# A minibinder against a bacterial putative pre-16S rRNA nuclease

Target sequence: MRLMGLDVGDKRIGVALSDEGAIIATPKETLERRGNRKDIAHLLELARIEDVAEILVGMPLSLDGSEGPQAKKIGRFIEALREATELTVTTWDERFTTVGAERALLEADMSRAKRKQTIDKVAAALILQGYLDSRST

Starting binder, 84 residues: MSKEEIKAELYKKFAEALEEEYEKLKKGEKSKEEVLEDAKEILDKYIKYVIYDVKELDPEEKLALILALRMARGEFKKKVLSYQ

This is the structural model for those sequences.
């Protein structure tokens, strides 16, 4: 069963897909935002084509666990996504669970630097890969 | 040493470390579970090295390299799980 990972930003959404074994996450595309409805329609069509069973959305919480304006916008995106599909939609806390240094670097880069368009799908792949690694036994 | 040479050398050393673990599996010295756990520890060491010790790369280049290392460990996991 394949998973889709999303890094939802104001201007772009990074998209990653796992393999069918849910072991490896690969960058797939960067989607330019056109509004939640159009964006979700595009993502759900991709999910149908790729036979996706679960959608993972990264939640960019602050290190202290608080939610900012970005987290609230992502929350509204998630509500709209859940209303548009019966697929499992999982939110995943991007704070450290296994490799603190990697998560701190990712969070600092994602929250402060102007990211290149290509890095959005790499960020999505790192988010999805971190989730896959965390549930491996 | 150029950025590309640094990335290639680090990736090569990582791949060699994983191959050593695979040889131990083939020799019966480690179980699949032991090899996979040790591969994860090797990955964690390499990620920390990239973050803290590879000054030649900017944060975006580091994240791309880290993703490549994680993907390589994932391919290794598939190889181990399929081992007869």
């Amino acid at each position: 069963m394949r998973l889709m990972g999303l890094d939802v930003g104001d201007k772009r959404i990074g998209v990653a897909l796992s393999d069918e074994g849910a072991i490896i996450a690969t960058p797939k595309e960067t989607l330019e935002r056109r509004g939640n409805r159009k964006d979700i329609a595009h993502l759900l069509e991709l999910a149908r084509i790729e036979d996706v069973a679960e959608i993972l959305v990264g939640m960019p919480l602050s290190l202290d666990g608080s939610e900012g304006p970005q987290a609230k916008k992502i929350g509204r995106f998630i509500e709209a996504l859940r209303e548009a599909t019966e697929l499992t939609v999982t939110t995943w806390d991007e704070r450290f669970t296994t490799v603190g240094a990697e998560r701190a670097l990712l969070e600092a880069d994602m929250s402060r630097a102007k990211r290149k368009q290509t890095i959005d799908k790499v960020a999505a792949a790192l988010i999805l890969q971190g989730y896959l690694d965390s549930r491996s036994t | 040493m150029s950025k590309e040479e640094i990335k290639a050398e680090l990736y090569k050393k990582f791949a060699e470390a994983l191959e050593e673990e695979y040889e131990k599996l083939k020799k019966g010295e480690k179980s699949k579970e032991e090899v996979l756990e040790d591969a994860k520890e090797i990955l964690d060491k390499y990620i920390k090295y990239v973050i803290y010790d590879v000054k030649e790369l900017d944060p975006e280049e580091k994240l791309a390299l880290i993703l490549a290392l994680r993907m390589a460990r994932g391919e290794f996991k598939k190889k181990v799980l399929s081992y007869q």

The site centred on a helical face of the target, where nonpolar Leu105, Leu106, Ile119, Val122 and Leu126 lay among acidic Glu102, Asp109 and Asp133. Beside it were a short strand, Ala25 to Pro27, and a loop carrying Asp19, Ile23 and Ile24. The binder met this surface with its third helix and part of its second.

All structures and outcomes here were computed, and experiments might show different effects on binding. Each step was compared with the parent, the best design up to that point.

## The target's loop and the binder's second helix

The first step changed binder lysine 78 to alanine. Lys78 had formed a salt bridge with target Asp19 and rested against Ile23 and Ile24. The mutant came out far behind in the prediction, with no reliable placement on the target. Lysine offers both a charged tip and a nonpolar stem, and alanine probably could replace neither.

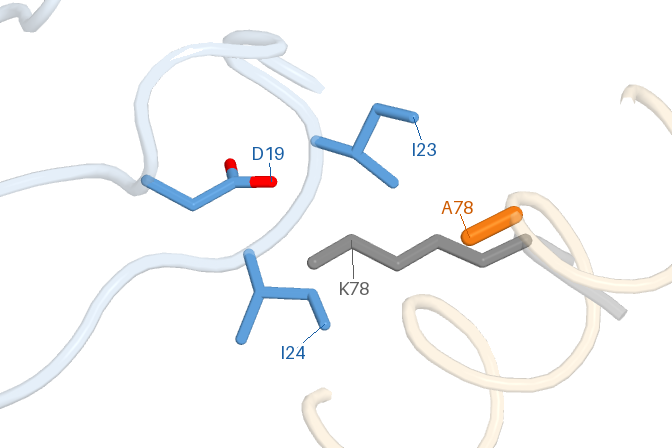
Lysine 78 to alanine near target Asp19, Ile23 and Ile24, with the old side chain gray, the new one orange and target residues blue. These views use one predicted model apiece and draw its polar contacts as dashes; the text counts only contacts that most of the models share.

Next came leucine 36 to isoleucine, at a second-helix position without lasting target contact. The prediction put it behind the parent. Ile36 also stayed clear of the target, but binder Lys77 lost its hydrogen bond to target Ser136. Isoleucine branches close to the backbone and may have disturbed the binder's own packing, though the contacts did not establish a cause.

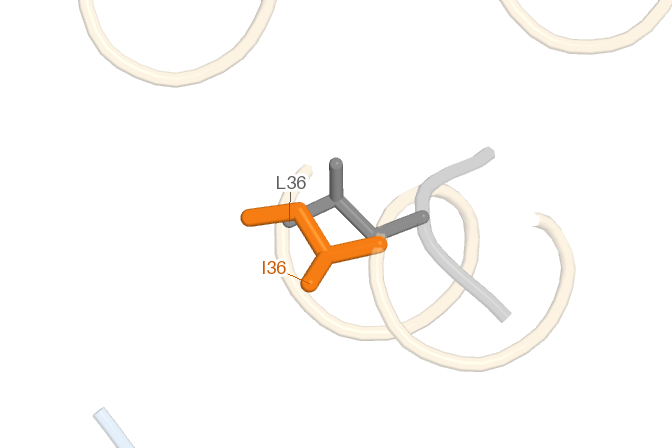
Leucine 36 to isoleucine, with no target residue near enough to draw.

## Along the third helix

Step 3 combined glutamate 60 to leucine, arginine 70 to glycine and lysine 77 to arginine. Glu60 had touched target Ile119, near the like charge of Asp109. Arg70 had paired with Glu102 and Asp133 and leaned on Gln129, while Lys77 had met Ile23 and Ser136. This variant came out far behind, and its position on the target was uncertain. Glycine removes the charge and tends to weaken helices, making it a plausible but unisolated cause.

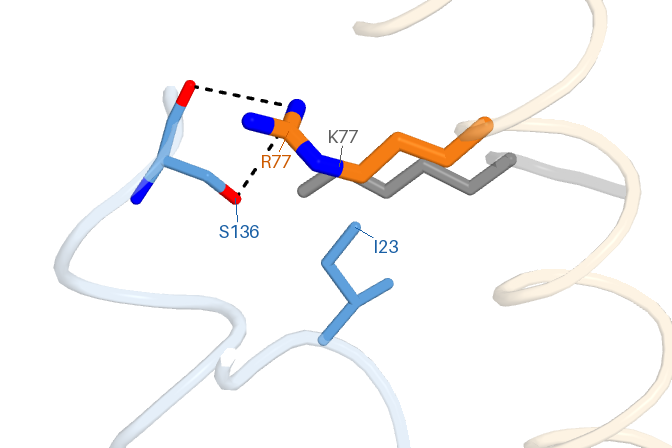
Lysine 77 to arginine beside target Ile23 and Ser136.

Step 4 took leucine 63 to phenylalanine, where the binder nestled among target Leu105, Leu106 and Leu126. In the prediction it fell far behind, yielding no dependable complex. Both side chains are nonpolar, so the rigid ring was probably the wrong size or shape.

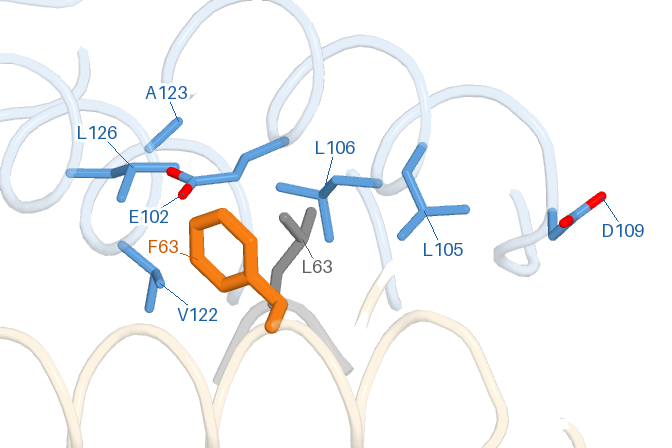
Leucine 63 to phenylalanine among target Leu105, Leu106, Val122 and Leu126.

One turn along, step 5 changed leucine 67 to methionine. Leu67 had lain against target Pro27, Ala125 and Leu126. The mutant came out behind. Met67 kept only Leu126, and binder Met71 and Lys78 slipped off Ile24. Binder Glu60 traded Ile119 for a salt bridge with Arg115, and binder Lys48 reached Thr98. Branched leucine apparently filled this hollow better than flexible methionine.

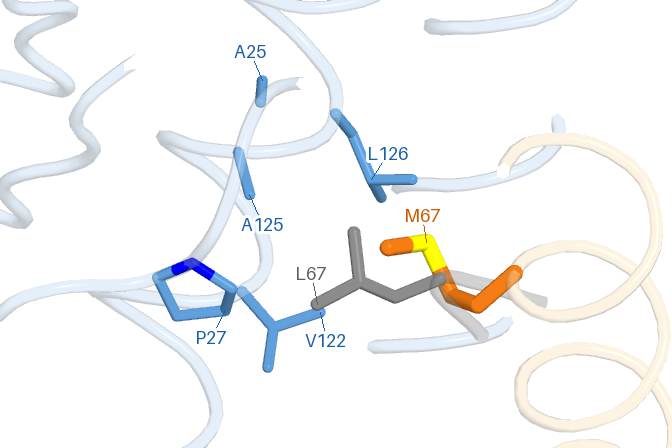
Leucine 67 to methionine near target Pro27, Ala125 and Leu126.

## The rim of the interface

Step 6 joined aspartate 44 to asparagine, isoleucine 47 to methionine and proline 59 to leucine. Asp44 had brushed target Val99, Ile47 had grazed Val99 and Glu102, and Pro59 had sat against Leu105 and Asp109. The combination landed far behind in the prediction. With no trustworthy arrangement to inspect, the loss could not be assigned to any one mutation.

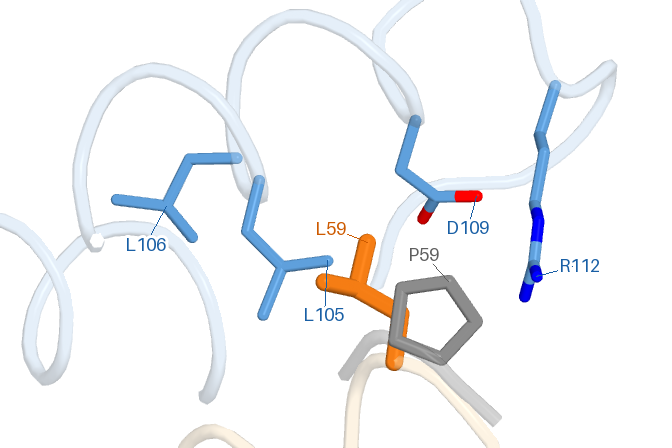
Proline 59 to leucine beside target Leu105 and Asp109.

Near the binder's C-terminus, step 7 changed leucine 81 to threonine. Leu81 had only skimmed target Ile23. The parent stayed ahead in the prediction. Thr81 made no lasting contact, binder Lys62 left Leu105, and binder Leu63 gained Ile119. Threonine's weaker preference for helices may have mattered, but the contacts gave no clear explanation.

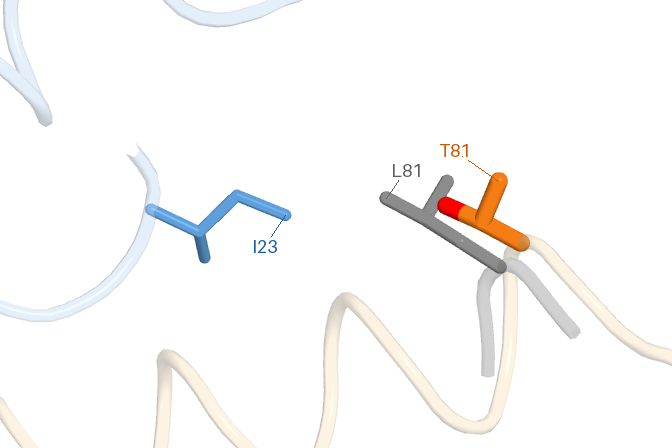
Leucine 81 to threonine next to target Ile23.

## The helical face and its edges

In step 8, leucine 63 to alanine accompanied alanine 64 to valine and arginine 73 to serine. Leu63 had occupied the target's leucine cluster, Ala64 had made no regular contact, and Arg73 had paired with target Asp133. The result was far behind, without a credible docked structure. Emptying the cluster and removing a salt bridge could each have contributed.

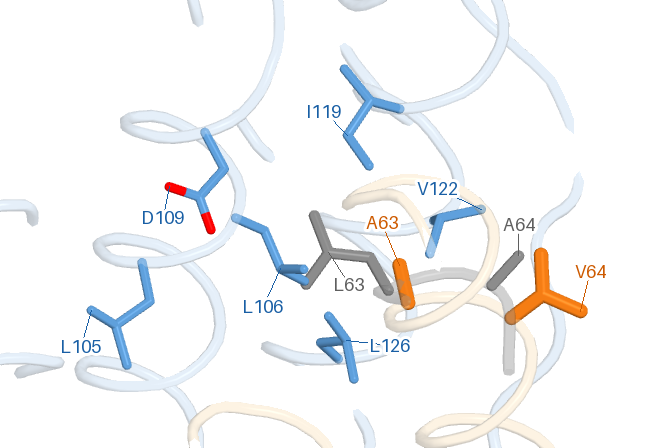
Leucine 63 to alanine and alanine 64 to valine, facing target Leu105, Leu106, Ile119, Val122 and Leu126.

Step 9 changed isoleucine 47 to arginine, at the position that lightly touched target Val99 and Glu102. It came out far behind in the prediction, and no convincing complex emerged. Despite the nearby acid, a long charged side chain seemed unsuitable, perhaps because Ile47 helped support the binder's fold.

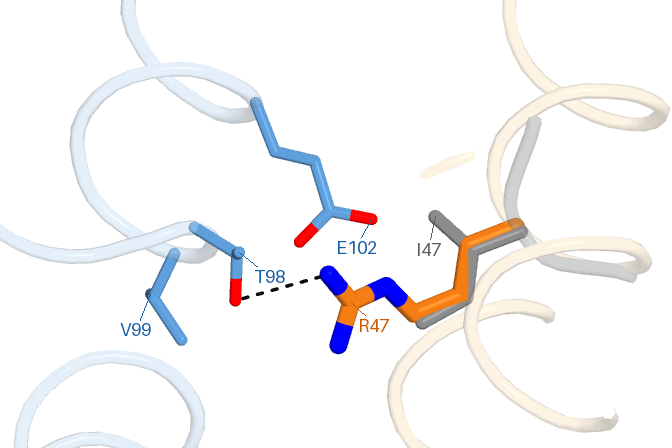
Isoleucine 47 to arginine near target Thr98, Val99 and Glu102.

Step 10 brought together proline 59 to asparagine, glutamate 60 to aspartate and methionine 71 to glutamine. Pro59 had contacted target Leu105 and Asp109, Glu60 had touched Ile119 close to Asp109, and Met71 had covered Ile24. This design came out ahead in the prediction and became the parent.

Asn59 stayed against Leu105 and hydrogen-bonded to its backbone. The shorter Asp60 kept Ile119 and, in this model, avoided Asp109. Gln71 retained Ile24 and added a hydrogen bond to the backbone of Ala25. Amides suit exposed backbone groups and may have helped, although no mutation was tested separately.

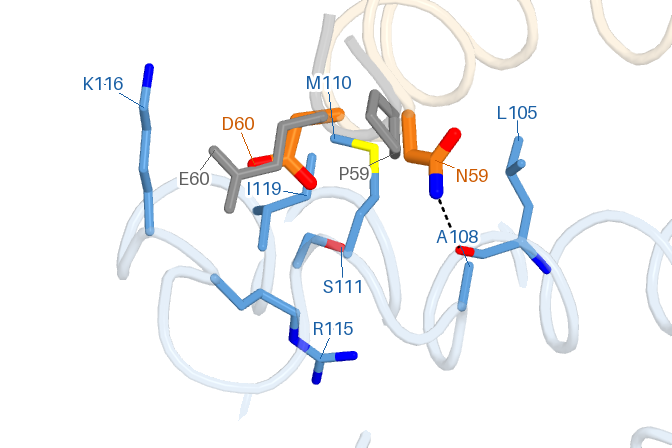
Proline 59 to asparagine and glutamate 60 to aspartate, near target Leu105, Lys116 and Ile119.

## Both ends of the site

Step 11 made the mutations isoleucine 51 to asparagine, arginine 73 to phenylalanine and lysine 77 to isoleucine. Ile51 had rested on target Ala101, and Arg73 had bridged to Asp133. Lys77 had touched Ile23 and hydrogen-bonded to Ser136 and the Thr137 backbone. The prediction placed the variant far behind and left its docking unresolved. Swapping polar and nonpolar character probably mismatched these positions with their partners.

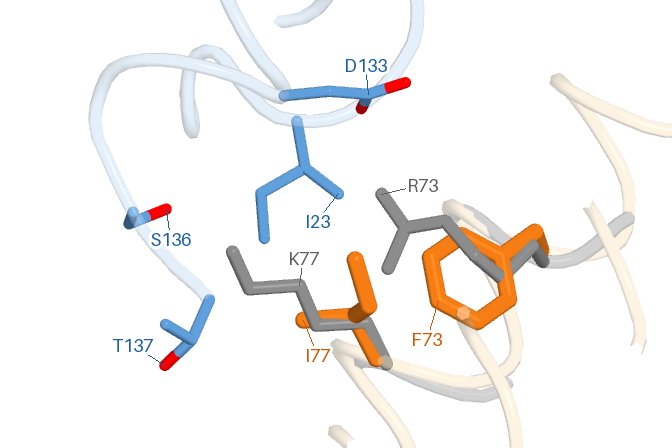
Arginine 73 to phenylalanine and lysine 77 to isoleucine, overlaid on the parent's pose near target Ile23, Asp133, Ser136 and Thr137.

Step 12 combined aspartate 60 to tyrosine, arginine 73 to asparagine and glutamate 75 to phenylalanine. The old residues had met target Ile119, Asp133 and Ile24, respectively. Together the mutations came out behind. Tyr60 merely grazed Met110 and Thr118, Asn73 lost the salt bridge, and Phe75 kept Ile24. Binder Asn59, Lys62 and Leu63 all left Leu105, while binder Ile51 and Lys62 picked up Leu106, suggesting a less favorable seating.

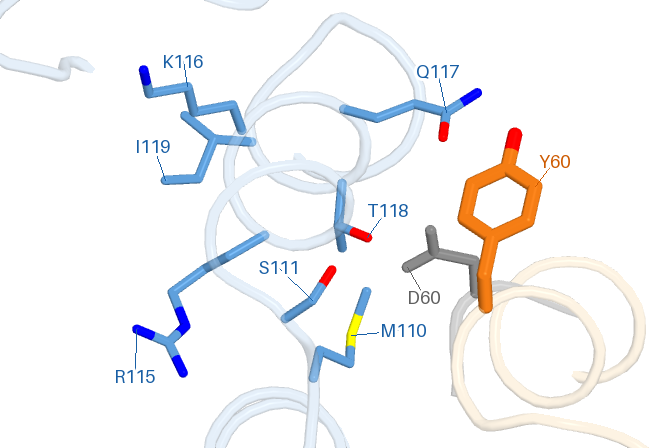
Aspartate 60 to tyrosine near target Met110, Thr118 and Ile119.

Step 13 tested isoleucine 51 to arginine alone, opposite target Ala101. It finished far behind in the prediction. Arg51 formed a salt bridge with Glu102, but the Ala101 contact disappeared and binder Lys62 left Leu105. The charge pair apparently could not make up for isoleucine's compact fit.

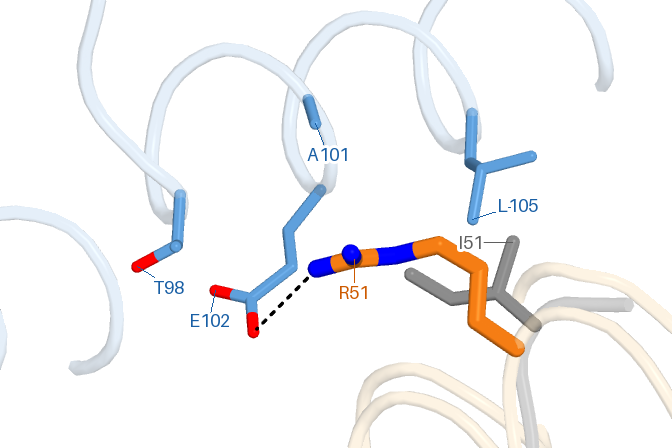
Isoleucine 51 to arginine beside target Ala101, Glu102 and Leu105.

## Around target Val122 and Leu126

Step 14 changed alanine 64 to isoleucine. In this parent, Ala64 just reached target Val122. The mutant came out ahead and was carried forward. Ile64 packed against both Ile119 and Val122, probably filling nonpolar space that alanine had left open. Valine had appeared here only alongside other mutations, so step 8 did not contradict this reading.

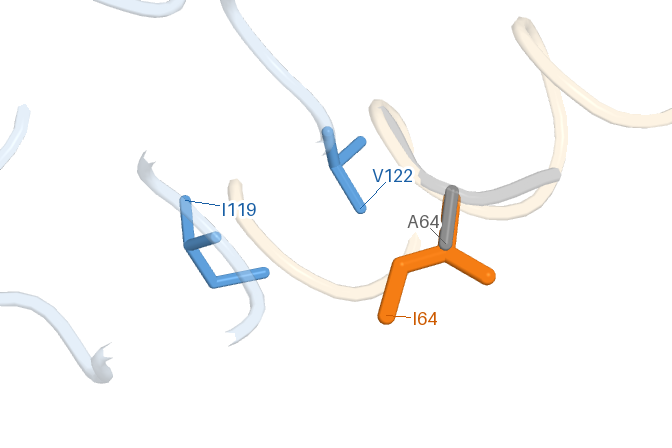
Alanine 64 to isoleucine facing target Ile119 and Val122.

Step 15 took arginine 70 to lysine. Arg70 had paired with target Glu102 and Asp133 and touched Gln129. The prediction put lysine ahead, making this the new parent. Lys70 gave up Asp133, kept Glu102 and Gln129, and gained packing against Leu126. The slimmer side chain may have fitted better while preserving the positive charge that glycine had lacked.

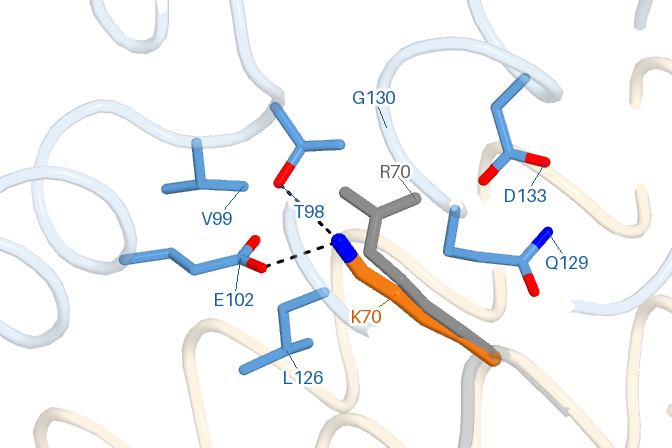
Arginine 70 to lysine among target Glu102, Leu126, Gln129 and Asp133.

## Target Ala101 and Ile24

Step 16 grouped glutamate 37 to alanine, isoleucine 51 to methionine and glutamate 75 to arginine. Glu37 had brushed target Thr137, Ile51 had contacted Ala101 and Glu102, and Glu75 had lain on Ile24. The variant came out far behind. Met51 added Leu105, but Ala37 lost contact, Arg75 only skimmed Ile24, and binder Tyr52 left Ala101. Those losses may have outweighed the gain.

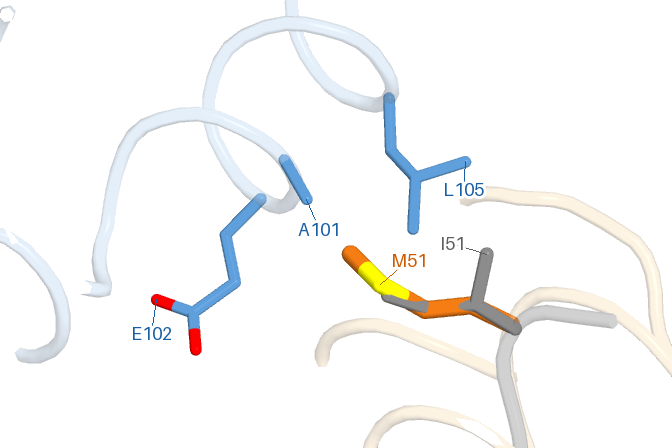
Isoleucine 51 to methionine near target Ala101, Glu102 and Leu105.

Step 17 combined isoleucine 51 to leucine, lysine 62 to phenylalanine and glutamine 71 to phenylalanine. Ile51 had met target Ala101 and Glu102, Lys62 had grazed Leu105, and Gln71 had touched Ile24 while bonding to the Ala25 backbone. It trailed far behind in the prediction, with no secure placement. Phenylalanine's ring cannot make glutamine's hydrogen bond, though either other mutation could also have been responsible.

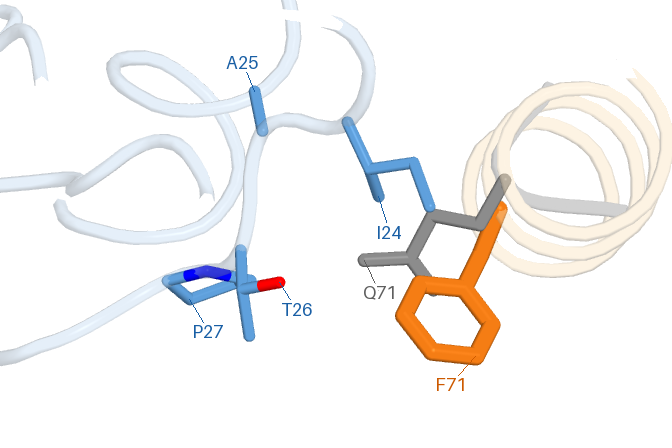
Glutamine 71 to phenylalanine beside target Ile24, Ala25, Thr26 and Pro27.

## What the target wants from a binder

The best design came from step 15 and carried Asn59, Asp60, Ile64, Lys70 and Gln71. It came out far ahead of the start in the prediction, with a confidently modelled interface.

Final binder: MSKEEIKAELYKKFAEALEEEYEKLKKGEKSKEEVLEDAKEILDKYIKYVIYDVKELDNDEKLILILALKQARGEFKKKVLSYQ

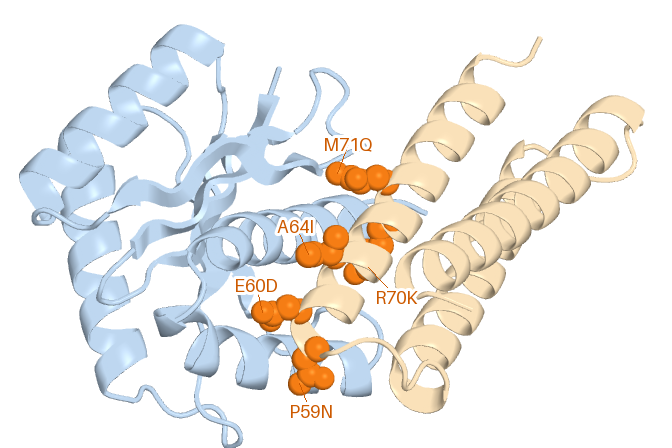
The final complex, with the target pale blue, the binder pale orange and the mutated side chains as orange spheres.

The predictions favored a branched, nonpolar centre: binder Leu63 in the target's leucine cluster, Ile64 against Ile119 and Val122, and Leu67 against Pro27, Ala125 and Leu126. They also favored Ile51 beside target Ala101, although only arginine was tried there alone.

Around that centre, they favored positive binder residues facing target acids: Lys70 with Glu102, Arg73 with Asp133 and Lys78 with Asp19. Binder Lys77 and Gln71 supplied hydrogen bonds to the target's tail and strand. Asn59, Asp60 and Gln71 were supported only as a group; in the final model, Asn59's hydrogen bond was absent and Asp60 lay near target Asp109.

The predictions argued against a ring at binder position 63, methionine at 67, arginine at 47 or 51, and alanine at 78. They also favored leaving Leu36 and Leu81 in place, even though these had little or no contact with the target.